# Shaping a minibinder against a Stappiaceae solute-binding protein

The target was a solute-binding protein family 3/N-terminal domain-containing protein from Stappiaceae, possibly a single domain of it.

Target sequence: MRAGFWNVVSTAFIVLCLLNPSANAEPEEITLVTQSFAPLQWDNEGAPDGYVTAFLLAAAERVNQTVPVTISGYEFLPWKRAMLTAETVPNVMFFSLSRTPEREDKFYWLGEVSPYGQYFYQLSSEPEIAVDSIEELRDLDIKIGVQDGSNLHAYLNKIGFEGSSNVVPITDYHQGIEMLFLGRIDLLPLTGFLAEASACKQGYDGRQLKQVVFVEALAKPLWAVFSKGTDQELVAAFQGAMEDLRAEGFLDAQIQEHQANWQTLACGALTAGK

The binder was a 72-residue minibinder, examined through a ranked series of variants.

Starting sequence: SKKKIYRVYAAKDEKGKYDIRITVVDADHPDPDNPANAKTILYLKNLTLDEVEKLAKGYAEDDDDDDDKIEF

In silico complex, binder last:
């Protein structure tokens, strides 16, 4: 009995069609909208920049390998108008927003794009403080500036710092930065993407700030979303691509590179002689 | 903060859907009504009339106090 070549050709033809079902489809067009806020995403002289930008563009490129998609626009808008656009029109990606109960049902949530929280910072000129957790700081002879009545103050008390000589109350972060640079405290909690620039704007060399430990328990990550009415296959493809890129370490690498560049840029205008 | 003028231009296509263009110009520009001085900030296709009307209402409102705020 001769096995017909038709079975092999038909199987290969069917498999080829299944392997490339999107080859003839027009790409879905999406519009990216957000606020300009370096180093997350910002308008660098007409070119979109930042680590959230790099991450979402990489996700779109990966999605396009299986679900044809193109970015037909990327606009920096005031927050209210960016949100209005994403609440009104399908195929809009809005990003770097908190996920809150009030917003939960307004969007399709794609995934986390940035940490949003505080690190304990030391001066890099001081002996290195190396800990794996905040609790380990209790056993060190160090002083931590903490804003009185803050959520961080309450958290530290919960985990065993109540009545500790480690905790030095501060009025605000302006005073806290001064105290850190004067050596009156050893550690100060500051928002990660704001820390160096805040010190530089106050006339201190913010490039001396070094991250010691993250306040993970109080962190509230920022997300990307699609507007409702966006095709669910496209939503699922972005969710998968973003999860894969995060697991591969792509987002973390972009965060590190862009934060370092932004901190250098923000402090480059410091004047000598102060 | 600078006050801005937003304008929404809509055109109906042959399918009964709308293409829209949203432009912005600084309110203090010497000639703010000249289209050559406005920047296009959105071009969206295949919209319903309801979507166009909602965008036009929201973008035409001039509230400069809220436009400069950083939020998350």
């Amino acid at each position: 009995m001769r096995a017909g070549f038709w079975n092999v050709v038909s199987t290969a033809f069917i498999v080829l069609c299944l392997l490339n079902p999107s080859a003839n489809a027009e790409p879905e067009e999406i519009t990216l909208v957000t606020q300009s806020f370096a180093p997350l995403q910002w308008d660098n002289e007409g070119a979109p920049d930042g680590y959230v930008t790099a991450f979402l563009l990489a996700a779109a490129e990966r999605v396009n390998q299986t679900v044809p998609v193109t970015i037909s626009g990327y606009e920096f808008l005031p927050w209210k108008r960016a949100m209005l656009t994403a609440e009104t029109v399908p195929n809009v990606m809005f990003f770097s927003l908190s996920r809150t109960p009030e917003r939960e049902d307004k969007f399709y949530w794609l995934g986390e794009v940035s940490p949003y929280g505080q690190y304990f910072y030391q001066l890099s000129s001081e002996p290195e403080i190396a800990v794996d957790s905040i609790e380990e700081l209790r056993d060190l002879d160090i002083k931590i500036g903490v804003q009185d009545g803050s959520n961080l103050h309450a958290y530290l008390n919960k985990i065993g710092f109540e009545g500790s000589s480690n905790v030095v109350p501060i009025t605000d972060y302006h005073q806290g930065i001064e105290m850190l640079f004067l050596g009156r405290i050893d550690l100060l909690p500051l928002t990660g993407f704001l820390a160096e620039a805040s010190a530089c704007k106050q006339g201190y060399d913010g490039r001396q700030l070094k991250q010691v430990v993250f306040v993970e328990a109080l962190a509230k990550p920022l997300w990307a979303v699609f507007s409702k009415g966006t095709d669910q296959e496209l939503v699922a493809a972005f969710q998968g691509a973003m999860e894969d890129l995060r697991a591969e370490g792509f987002l973390d690498a972009q965060i590190q590179e862009h934060q370092a560049n932004w901190q250098t840029l923000a402090c480059g205008a410091l004047t000598a002689g102060k | 903060s600078k006050k801005k003028i937003y304008r929404v231009y809509a055109a109906k296509d042959e399918k009964g859907k709308y293409d829209i263009r949203i432009t912005v110009v600084d309110a203090d520009h010497p000639d703010p009504d000249n289209p050559a001085n406005a920047k296009t900030i959105l071009y969206l296709k295949n919209l319903t009339l309801d979507e166009v009307e909602k965008l036009a209402k929201g973008y035409a409102e001039d509230d400069d106090d809220d436009d400069d705020k950083i939020e998350f």

The target's site had three parts: a helical face running from P78 to P90, neighbouring strands carrying E29, T31, E75 and L77, and a pocket region including Q35, F37, S98, R103, Y116 and L222. At the start, the binder's helix, third strand and acidic loop covered the first two, while its tail, positions 70 to 72, reached the pocket.

Nothing was measured in a lab; every structure and outcome was computed. Each round made swaps in the baseline, the best binder so far, and they were carried forward only when the variant became the new baseline.

## The acidic loop and helical face

Round 1 assessed D to S at position 66; the binder was predicted to perform like the baseline. Binder D66 had formed a salt bridge with target K80, whereas serine found no stable partner. The bridges from binder D63 and D67 to target K80 and R81 also disappeared, suggesting that these charge pairs contributed little.

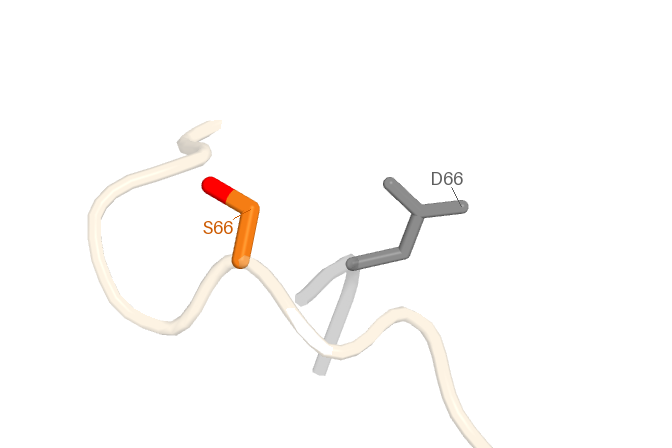
D to S at position 66, with the old binder laid onto the new pose, the old side chain gray and the new one orange; target residues, otherwise blue, were too distant to draw. Here and below, any dashes link polar atoms that lie close in one sampled model; the text counts only contacts that most of the models share.

Round 2 combined L to H at positions 42 and 55 with D to W at position 67. As long as these swaps were included, the binder was expected to fall far below the baseline. The leucines had touched target E75, T88 and V89, and the aspartate had paired with target R81. The variant could not be placed reliably, so no new contacts could identify the cause.

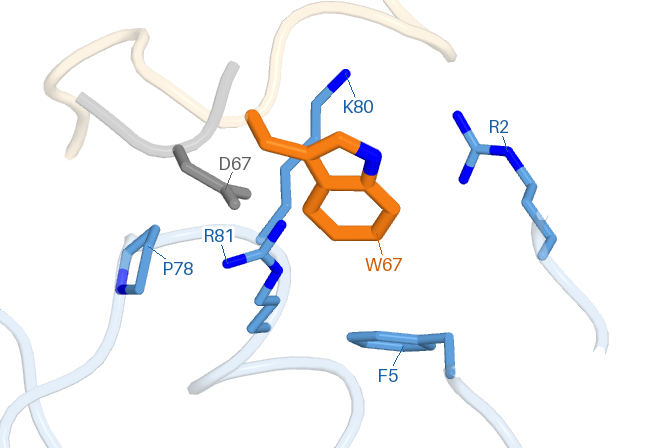
D to W at position 67, with target P78, K80 and R81.

Round 3 changed L to S at position 42, Y to Q at position 59 and E to F at position 71. This variant's predicted binding fell far short of the baseline, and its pose was uncertain. Binder L42 had met target E75, and binder E71 target Q35 and W79. Binder Y59 had lain against target R81 and L84 while hydrogen bonding to T85. Glutamine lacks that broad ring, one possible cost among several.

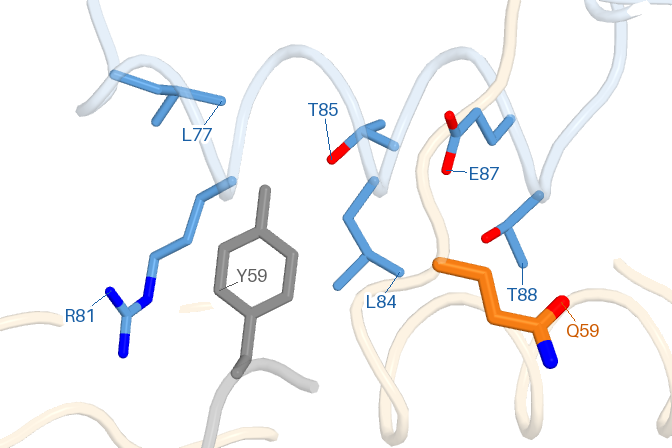
Y to Q at position 59, laid onto the earlier pose beside target R81, L84 and T85.

Round 4 brought Y to D at position 59, D to L at position 67 and I to T at position 70. Think of the set as a downgrade to predicted binding. It removed the ring and a negative charge that had met target R81, and made the residue facing target F37 more polar. No dependable pose emerged to separate these effects.

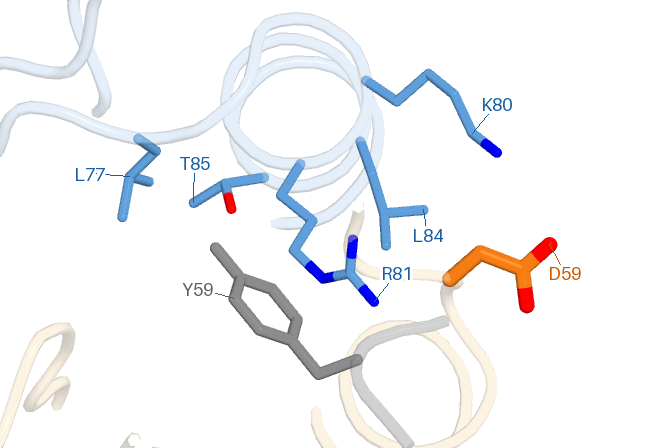
Y to D at position 59, laid onto the earlier pose beside target K80, R81, L84 and T85.

## The tail and its surroundings

Round 5 changed I to F at position 70 and E to M at position 71. When both were applied, modelled binding stayed about the same. The pose shifted: binder M71 took over the packing against target Q35 and F37, while binder F70 made a backbone hydrogen bond to target W79. The tail apparently could trade roles between neighbours, and losing the salt bridges of binder D63 and D67 was again tolerated.

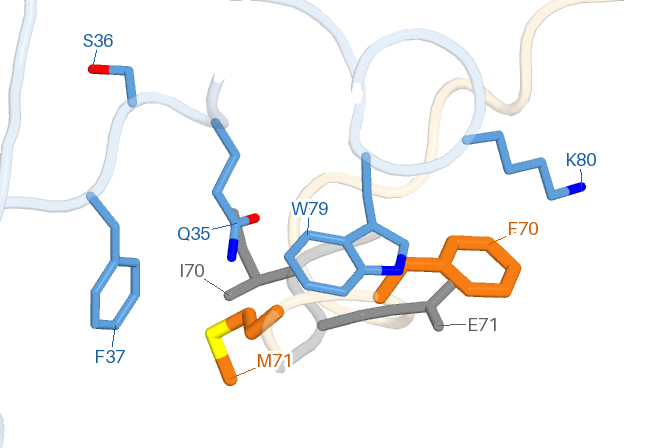
I to F at position 70 and E to M at position 71, with target Q35, F37 and W79.

Round 6 assessed K to G at position 39, Y to S at position 59 and F to H at position 72; the binder was predicted to underperform the baseline badly. Binder K39 had only grazed target E75, but binder Y59 had engaged the helical face, and binder F72 had nestled among target F37, Y116, F193 and L222. Altering both regions may have been too much, though the unresolved pose left this open.

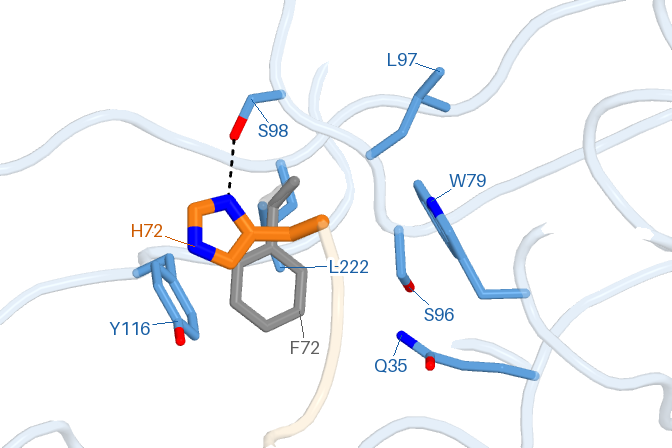
F to H at position 72, with target W79, S98, Y116 and L222.

## From the first strand to the pocket

Round 7 paired Y to L at position 6 with D to S at position 64. With these included, the binder was predicted to outbind the baseline by a wide margin, and it became the new baseline. On the binder's first strand, Y6 had pressed against target R81, which leucine only brushed. Loop position 64 had no lasting contact before or after. Binder L55 gained target T85 and binder D62 gained target R81, while some other contacts lapsed. A smaller side chain or a less charged loop may have let the interface settle differently.

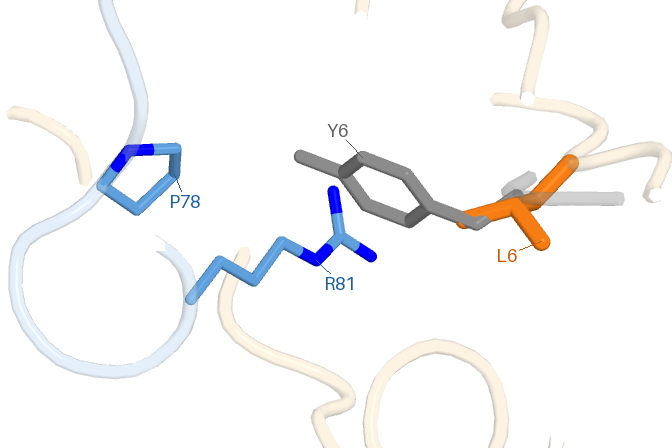
Y to L at position 6, with target P78 and R81.

Round 8 changed E to D at position 71. The variant's computed binding paralleled the baseline. Aspartate lost a hydrogen bond to target W79 but kept the packing there and the backbone bond to target Q35. A mainly backbone role would also fit the tolerance of methionine in round 5.

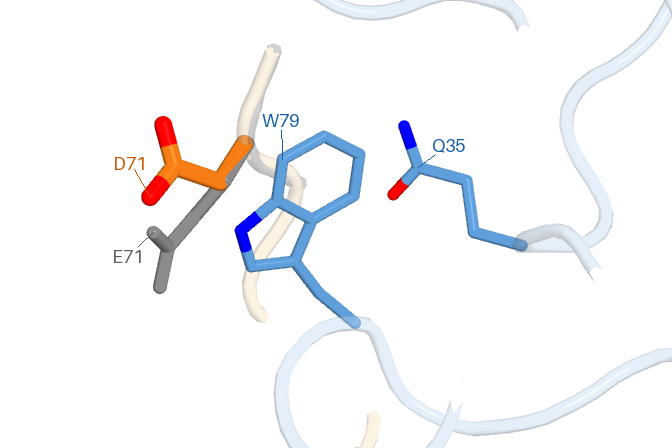
E to D at position 71, with target Q35 and W79.

Round 9 changed L to F at position 55. Think of this swap as a large downgrade to predicted binding. From the binder's helix, leucine had fitted against target T85, T88 and V89; with phenylalanine, no trustworthy pose was found. The rigid ring was probably too bulky, which would also be consistent with the histidine variant in round 2.

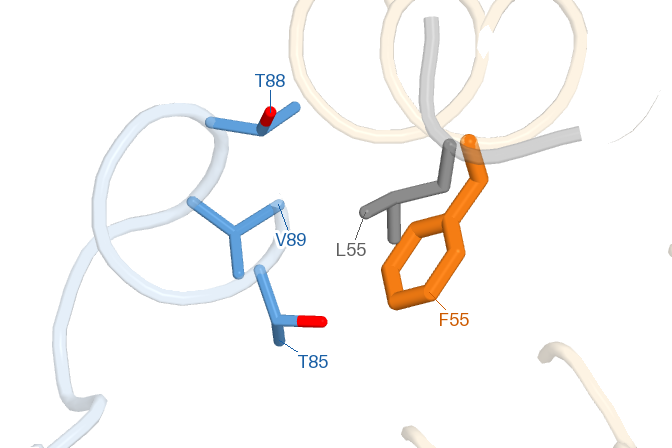
L to F at position 55, laid onto the earlier pose beside target T85, T88 and V89.

Round 10 changed F to N at position 72. When it was applied, predicted binding strengthened, and the variant became the baseline. Asparagine gave up packing against target F37, F193 and L222 but kept contact with Y116 and the backbone bond to R103. It added hydrogen bonds to target Y116 and, through its backbone, target S98. These polar contacts apparently outweighed the lost ring.

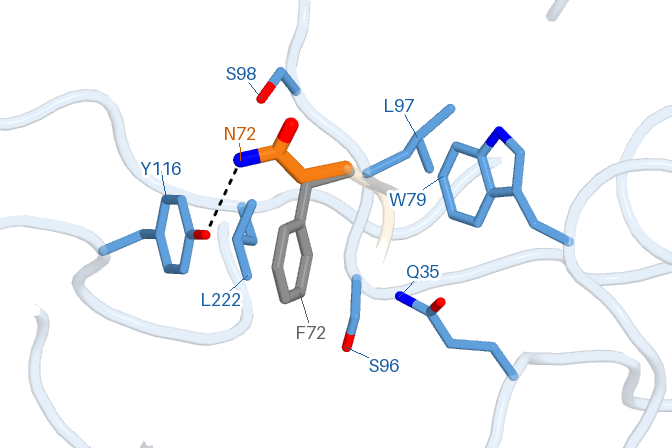
F to N at position 72, with target S96, S98, Y116 and L222.

## The helix, loop and flanking contacts

Round 11 assessed T to N at position 40, S to W at position 64 and I to M at position 70; the binder was predicted to trail the baseline by far. Binder position 40 lost a faint contact with target E75, and methionine kept target F37 while trading L194 for Q35. Serine had touched target P78, but tryptophan also reached R81. The pose moved, and binder D62 lost target K80 and R81, perhaps crowded out by the large ring.

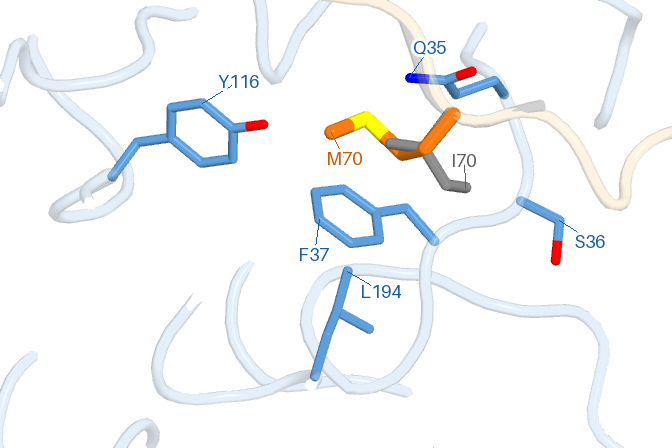
I to M at position 70, with target Q35, F37 and L194.

Round 12 paired Y to W at position 59 with N to I at position 72. As long as both were present, the binder was expected to underperform the baseline severely. Tryptophan kept hydrogen bonds to target R81 and T85 but leaned on L77 instead of L84. Isoleucine touched target Y116 and L222, losing the hydrogen bonds to S98 and Y116. Either swap could have been responsible.

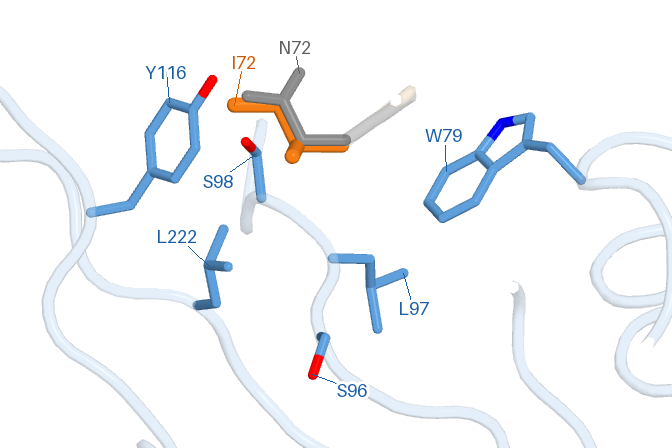
N to I at position 72, with target S98, Y116 and L222.

Round 13 changed Y to Q at position 59 and D to E at position 62. This variant's modelled binding lay far below the baseline, with no reliable placement. Both original residues had held target R81, the aspartate through a salt bridge. Since glutamate preserved the charge, the missing ring seemed the likelier cause, although added length could also have mattered.

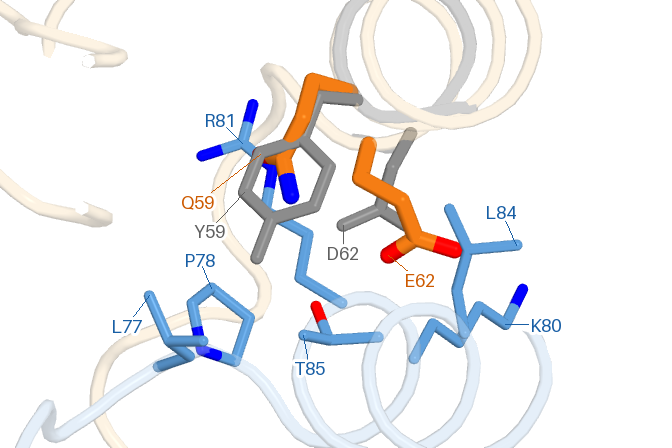
Y to Q at position 59 and D to E at position 62, laid onto the earlier pose beside target K80, R81, L84 and T85.

Round 14 changed L to Y at position 6. Think of it as a downgrade to expected binding. Tyrosine lay against target P78 and R81, where leucine had hardly reached R81. The binder's third strand gained contact with target E75 but lost T31, T85 and a salt bridge to E29. The extra local packing may have come at that strand's expense.

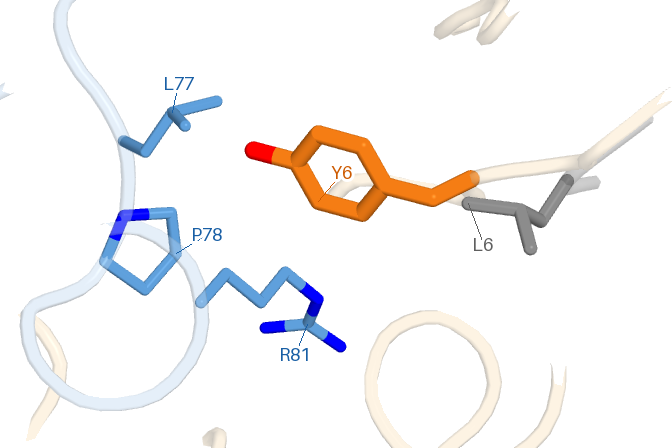
L to Y at position 6, with target L77, P78 and R81.

Round 15 combined L to V at position 44, D to P at position 62 and S to N at position 64. When these were applied, predicted binding weakened sharply. Binder position 44 moved from target T31 to V89, and both loop positions lost their contacts, formerly with target P78, K80 and R81. New salt bridges from binder D63 and D68 did not make up the difference. Proline may have distorted the loop, but it was not tested alone.

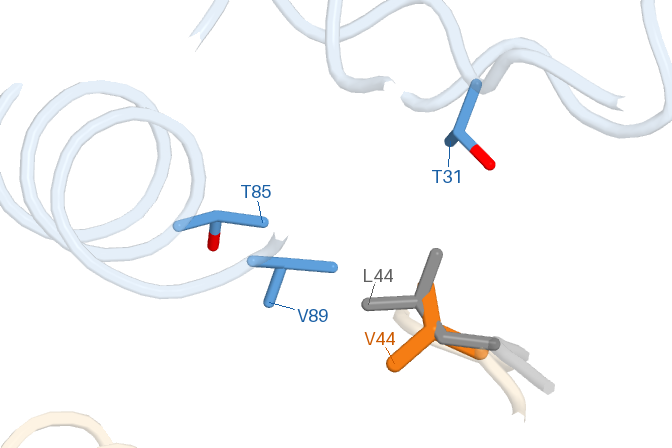
L to V at position 44, with target T31, T85 and V89.

Round 16 assessed L to Y at position 6, D to I at position 62 and N to F at position 72; the binder was predicted to outperform the baseline, and all three swaps were kept. Isoleucine gave up the salt bridge but lay across target K80, R81 and L84, with a backbone hydrogen bond to R81. Tyrosine now hydrogen bonded to target R81, and phenylalanine exchanged polar contacts for packing against target F37 and L222. Both aromatics had lost earlier single-swap comparisons, so isoleucine plausibly helped by covering the long nonpolar stems of lysine and arginine, though no variant isolated it.

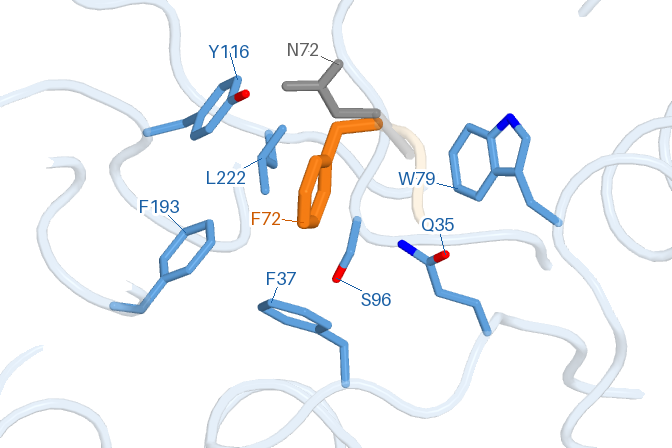
N to F at position 72, with target F37, Y116, F193 and L222.

## What the target wanted

The round 16 design was the best overall, with a confidently modelled interface and predicted binding far better than the start. Its net changes were D to I at position 62 and D to S at position 64.

Final sequence: SKKKIYRVYAAKDEKGKYDIRITVVDADHPDPDNPANAKTILYLKNLTLDEVEKLAKGYAEIDSDDDDKIEF

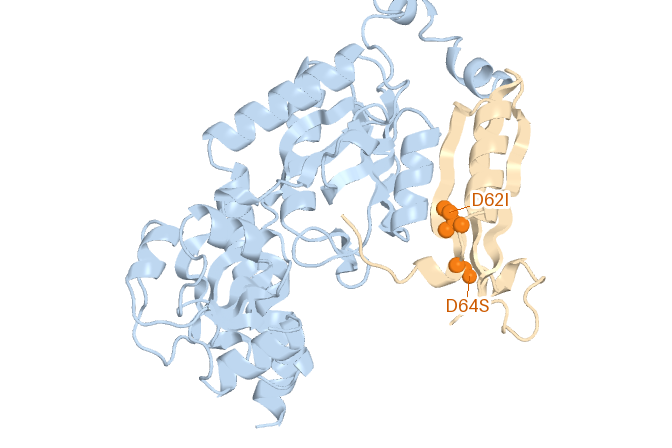
The whole final complex, with the target pale blue, the binder pale orange and side chains that differ from the start as orange spheres.

The predictions favored close, largely nonpolar packing on the target's helical face. That meant leucine at binder position 55 and tyrosine at 59, although the tyrosine was only ever replaced alongside other swaps. The best combination added isoleucine at 62 and a small serine at 64, with aliphatic residues at 41, 42, 44 and 47 covering the adjacent surface. Position 6 depended on context, favoring leucine in a direct comparison but accepting tyrosine alongside binder I62 and F72.

In the binder's tail, the predictions favored a hydrophobic residue against target F37 and a backbone bond from position 71 to target Q35. Position 72 could use asparagine for hydrogen bonds or phenylalanine for packing, with asparagine ahead when swapped alone. The salt bridges of binder D63, D66 and D67 appeared dispensable in the starting design. The clearest thing to avoid was phenylalanine at 55; combined swaps also argued against replacing binder Y59, or placing proline at 62 or tryptophan at 64.